Engineering a nanobody against a DUF1905 domain protein

A surface that mixes aromatic rings, charged groups and open loop backbone poses a double problem: a binder must cover the nonpolar parts while giving the polar ones partners in place of water. The DUF1905 domain-containing protein from Alphaproteobacteria presents such a site.

Target sequence: MTGTYRFASTIWRYPGEAAWRFVTLPEPISREIQLFHPRRAGFGSVKVTAAIGGSEWRTSLFPDKKTGRYLLPIKADVRKKEHLEDGAELEVSLVVPCD

Starting nanobody: QVQLQESGGGLVQAGGSLRLSCAASGNIRNILIMGWYRQAPGKERELVASIFIVGITNYADSVKGRFTISRDNAKNTVYLQMNSLKPEDTAVYYCAAGLYYRDSRGNPIFTDTIYWGQGTQVTVSS

Nothing here is measured in a laboratory: both structures and outcomes are computed. Residues are numbered sequentially along each chain, without an antibody numbering scheme.

At the start, the nanobody's three binding loops (CDR1 to CDR3) and part of its framework meet target W20, F43 and F62, with polar contacts to target K47, K65 and D77. Every mutation is in the binder, and each variant is compared with the parent sequence, the best design so far.

Variant 1. The complex bearing N58Q is predicted to be looser than that of the parent sequence. In CDR2, binder N58 hydrogen-bonds to the backbone of target P63 and K65. Glutamine keeps these bonds but rests on P63 instead of K65, and binder Y59 loses its backbone bond to target K65. The extra methylene seems to disturb this arrangement.

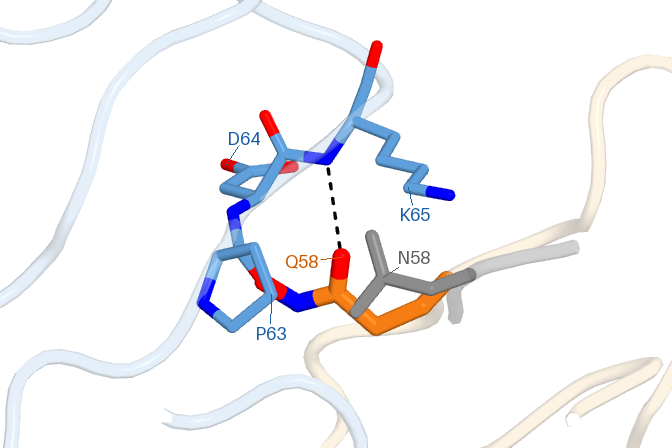
N58Q beside target P63, D64 and K65, with the old side chain gray, the new one orange and target residues blue. Only one of the repeated predictions is pictured each time, with dashes for its possible hydrogen bonds; some don't hold up in repeat predictions, and the text doesn't count them.

Variant 2. In the model, G35R/G98S/D112R greatly lowers affinity. Binder G35 and G98 lie at the fringe of target F43, and binder D112 forms a salt bridge with target K47. The variant cannot be placed reliably. Crowding near the ring and repulsion from the lysine are both plausible, but cannot be separated here.

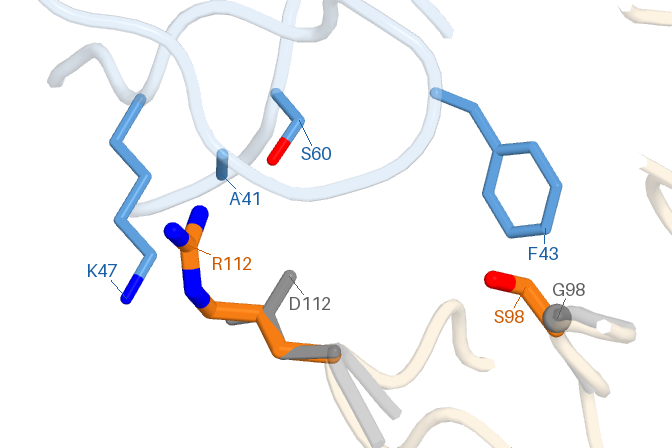
D112R and G98S, laid onto the parent's pose, near target F43 and K47.

Variant 3. For I56V/N58A/R102K, computed affinity declines steeply, and no dependable pose emerges. In the parent, binder I56 lies against target D64 and L71, while binder N58 and R102 bond to target backbone, the latter at A18. Changing all three may remove too much support at once.

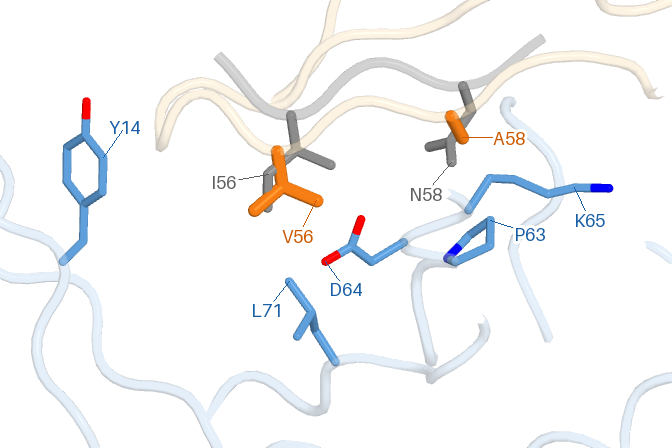
I56V and N58A with target P63, D64, K65 and L71.

Variant 4. G98T is predicted to be highly beneficial for binding. Glycine at this CDR3 position hardly reaches target F43, whereas threonine sits against the ring. Binder I33, S50 and V54 also gain contacts with target F62, F43 and W20, respectively. A small branched side chain probably fills a gap and settles the wider interface. G98T enters the parent sequence.

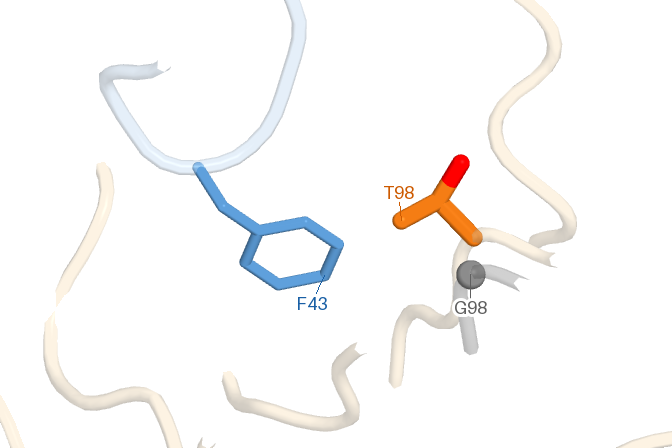
G98T beside target F43.

Variant 5. L32I behaves in the model as a weaker binder. In CDR1, leucine spans target W20 and F62, but isoleucine reaches only W20. Binder V54 also loses its bond to target Y14 and its contact with W20. New interactions, including a salt bridge from binder R29 to target E17, apparently fail to compensate.

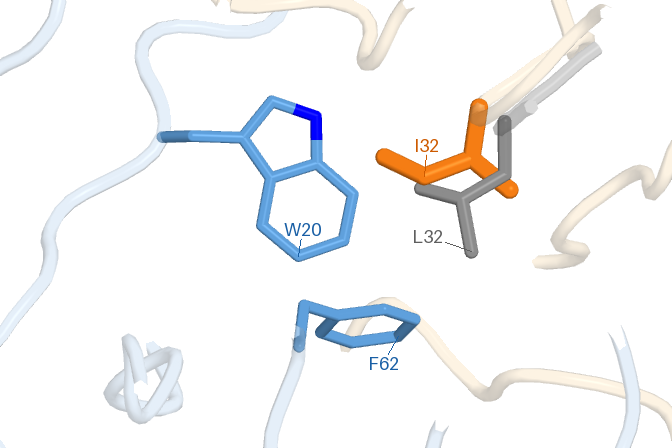
L32I with target W20 and F62.

Variant 6. With S50P/I53L/F110Y, predicted binding drops sharply. Binder position 50 still touches target F43, but position 53 moves from target W20 to Y14. Binder Y110 keeps target F62 while trading W20 and P73 for S60. Poorer coverage of the tryptophan may be responsible, as may proline's constraint on the backbone.

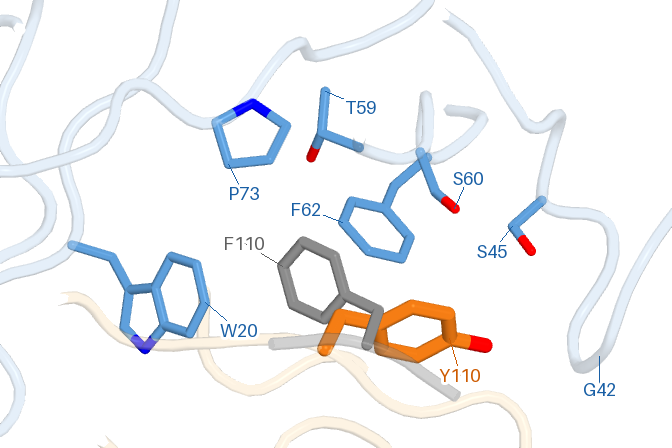
F110Y among target W20, S60, F62 and P73.

Variant 7. The complex bearing I53D is expected to be much looser. Binder I53 rests against target W20, which aspartate only grazes, and neighboring binder F52 and V54 lose contact with target F22. A carboxylate is costly to strip of water and probably suits this aromatic patch poorly.

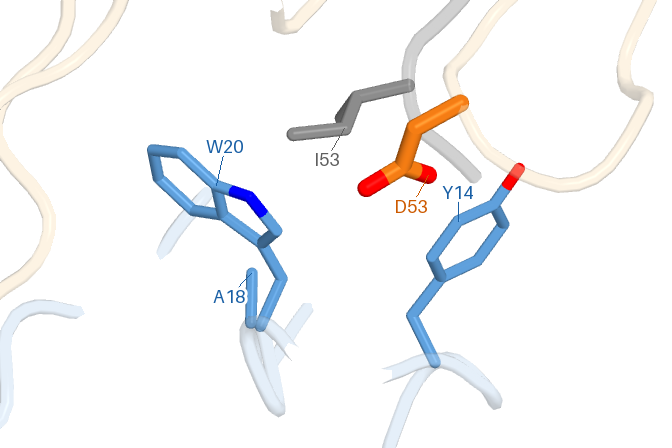
I53D near target Y14, A18 and W20.

Variant 8. According to the model, R105I leaves affinity about the same. Isoleucine in CDR3 gives up the salt bridge to D77, on a target helix, but still touches that residue. The charge pair therefore seems to add little, as is common where water competes. The parent sequence keeps R105.

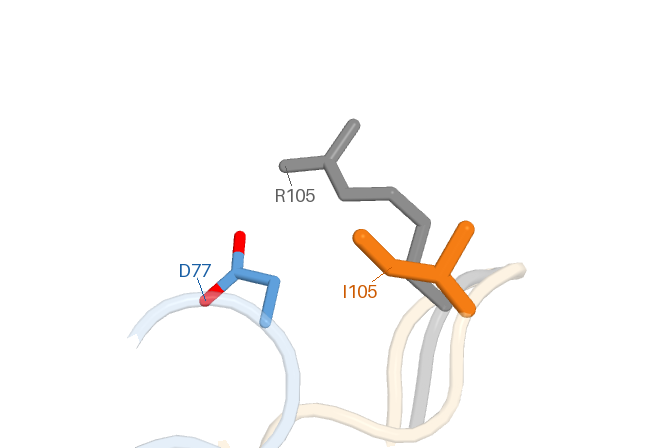
R105I beside target D77.

Variant 9. For I33F/N58Q/Y100L, computed affinity falls far below that of the parent sequence. Binder I33 normally contacts target F43 and F62, and binder Y100 contacts target W20. The variant's pose is too uncertain to interpret. N58Q is unfavorable alone in variant 1, and reshaping the contacts with these rings may add to the cost.

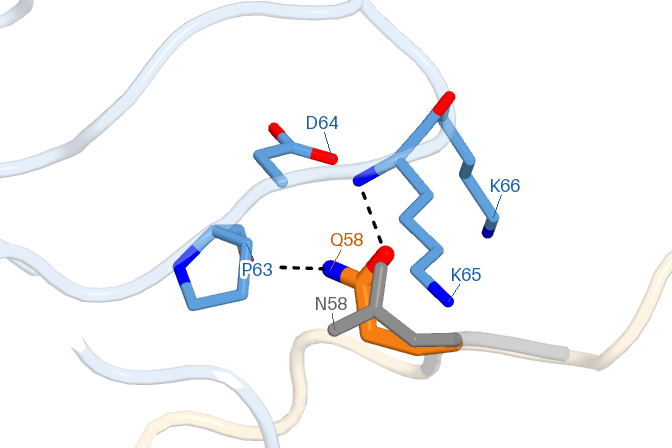
N58Q with target P63, D64, K65 and K66.

Variant 10. S50H is predicted to be strongly detrimental to binding. Both side chains touch target F43, but binder D61, in the framework, loses a salt bridge to target K65. The imidazole may be too bulky for this spot, although the contacts alone do not explain so large an effect.

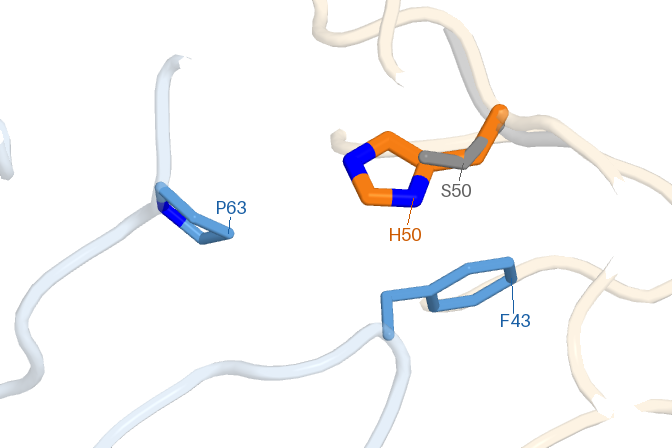
S50H near target F43 and P63.

Variant 11. L32N is modelled as a poorer binder. Asparagine makes scant contact with target W20 and F62, both of which leucine covers, and binder N107 loses part of its hold on target D77. Together with variant 5, this suggests that position 32 needs a nonpolar side chain able to reach both rings.

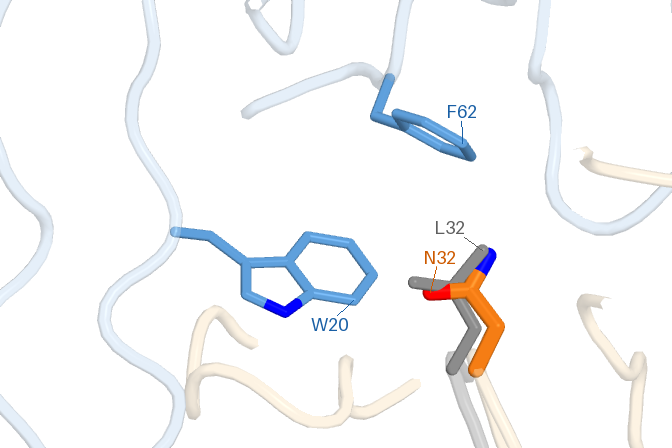
L32N with target W20 and F62.

Variant 12. With G35R, modelled binding falls steeply, leaving no trustworthy pose. Binder G35 lies just beside target F43, where a long, charged side chain probably has no room. This mutation could be enough to account for variant 2, though that does not clear the other two mutations made there.

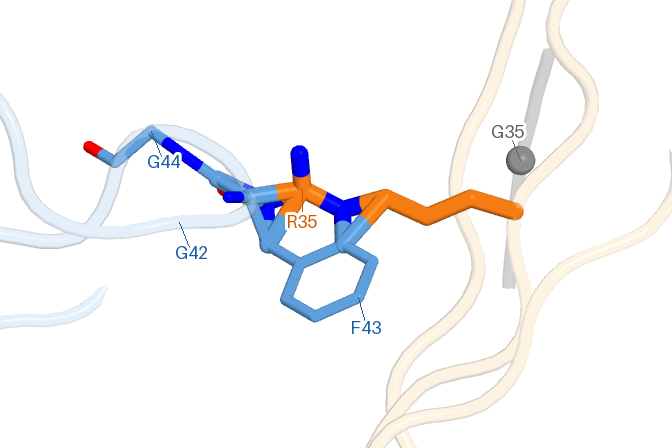
G35R beside target G42, F43 and G44.

Variant 13. The complex bearing P108H is predicted to be tighter. Like proline, histidine in CDR3 lies against target W20, but it also hydrogen-bonds to the backbone of target A18. Binder R105 gains a backbone bond to target K80. These additions appear to outweigh binder V54's loss of its bond to target Y14 and its contact with W20. P108H is carried forward.

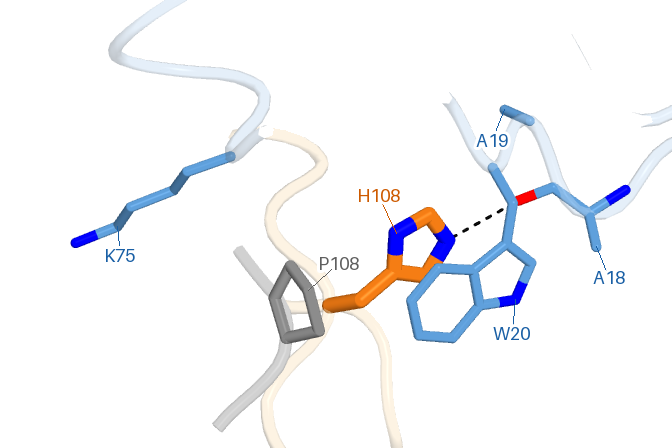
P108H with target A18, A19, W20 and K75.

Variant 14. In the model, M34T/I53V/V54I raises affinity. Binder position 34 remains marginal to target F43, and V53 preserves the contact with target W20. Binder I54 keeps valine's contacts with target Y14 and F22 while recovering W20 and the backbone bond to Y14. Its extra carbon is a plausible explanation, but no mutation is tested alone. All three join the parent sequence.

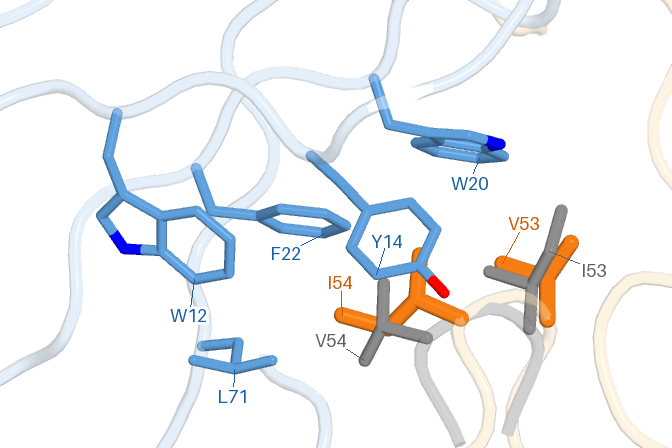
V54I and I53V among target Y14, W20 and F22.

Variant 15. For T34G/F52W/N58D, predicted affinity declines. Binder W52 keeps target F62 but exchanges F22 and L71 for P63. Binder D58 gains a salt bridge to target K65 while losing asparagine's bonds to target backbone. Position 34 stays peripheral, though binder Y37 and Y59 lose hydrogen bonds too. The new charge pair seems insufficient to repay these losses.

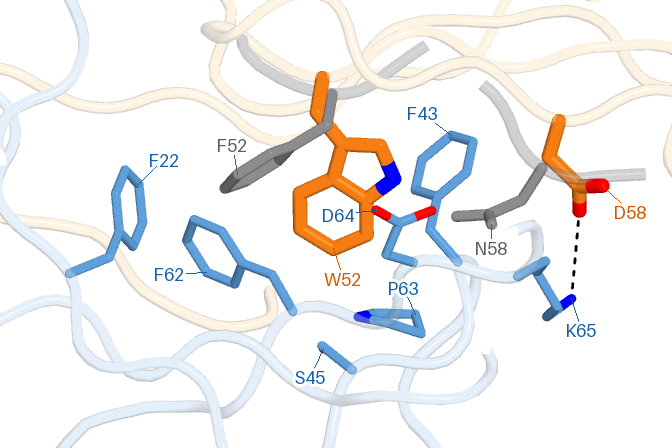
F52W and N58D with target F22, F62, P63 and K65.

Variant 16. L32W/F52Y/G106A is predicted to be roughly neutral for binding. Binder W32 still spans target W20 and F62 and adds F22. Binder Y52 gives up target F22 and L71 but bonds to the backbone of P63. Binder A106, like glycine, only brushes target A76, and binder I54 loses its bond to target Y14. Gains and losses may cancel, and the parent sequence stands.

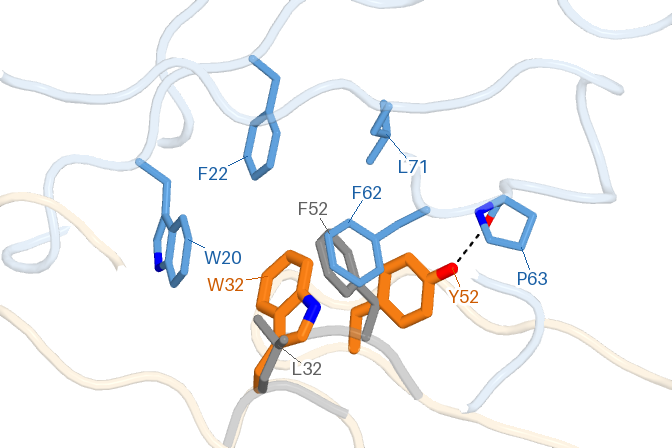
F52Y and L32W among target W20, F22, F62 and P63.

Variant 17. T34I behaves in the model as a binder about equal to the parent sequence. Neither side chain makes much contact with target F43, which probably explains the tolerance, even though binder A96 slips off that ring. T34 is retained.

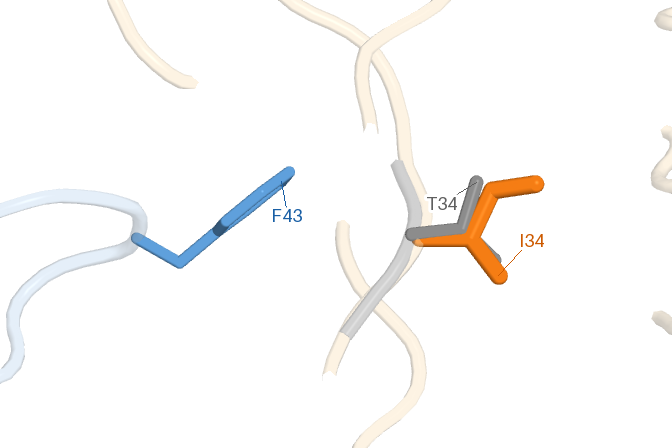
T34I near target F43.

Variant 18. With N107G, computed binding drops. Binder N107 touches target K75 and hydrogen-bonds to the backbone of target A76 and D77 and to the D77 side chain. Glycine makes none of these bonds. Binder H108 and R105 also lose their bonds to target A18 and K80, and R105 approaches the like-charged target K75. The asparagine apparently anchors this stretch of CDR3 to the helix.

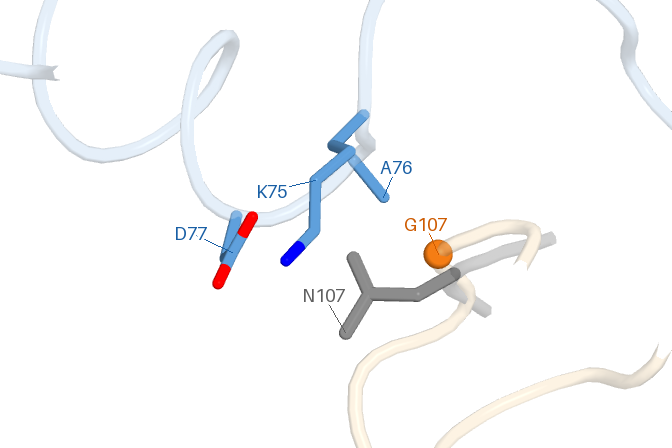
N107G with target K75, A76 and D77.

The best design is variant 14, which carries M34T/I53V/V54I/G98T/P108H and is predicted to bind far better than the starting nanobody.

Final sequence: QVQLQESGGGLVQAGGSLRLSCAASGNIRNILITGWYRQAPGKERELVASIFVIGITNYADSVKGRFTISRDNAKNTVYLQMNSLKPEDTAVYYCAATLYYRDSRGNHIFTDTIYWGQGTQVTVSS

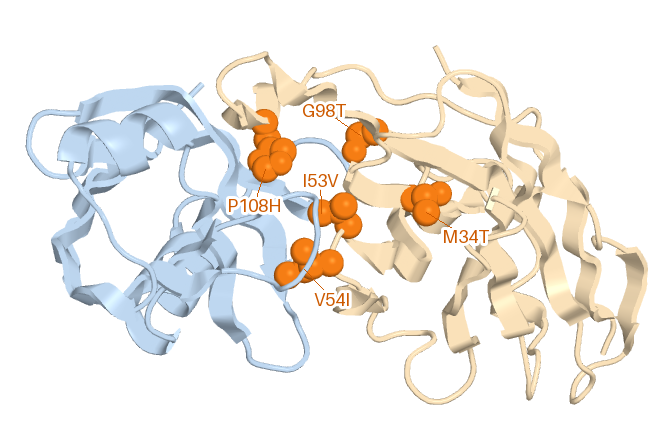
The final complex, with the target pale blue, the binder pale orange and side chains that differ from the start as orange spheres.

The predictions favor a binder that fits closely around the target's aromatic residues. Target F43 is enclosed by binder I33, Y37, L47, S50, A96 and T98, with threonine preferred to glycine at 98 and small residues preferred at 35 and 50. Target W20, F22 and F62 call for nonpolar or aromatic side chains at binder positions 32, 52, 53, 54, 100 and 110, with position 32 reaching both W20 and F62. Several of these preferences rest only on combined mutations.

Around this core, the model favors side chains that hydrogen-bond to target backbone: binder N58, N107 and H108. Binder D112 keeps its salt bridge to target K47, although its contribution is not isolated, and binder positions 34 and 105 tolerate isoleucine. The changes to avoid are bulk at 35 or 50, an acid at 53, a small polar or beta-branched residue at 32, and lengthening the amide at 58 or removing it at 107.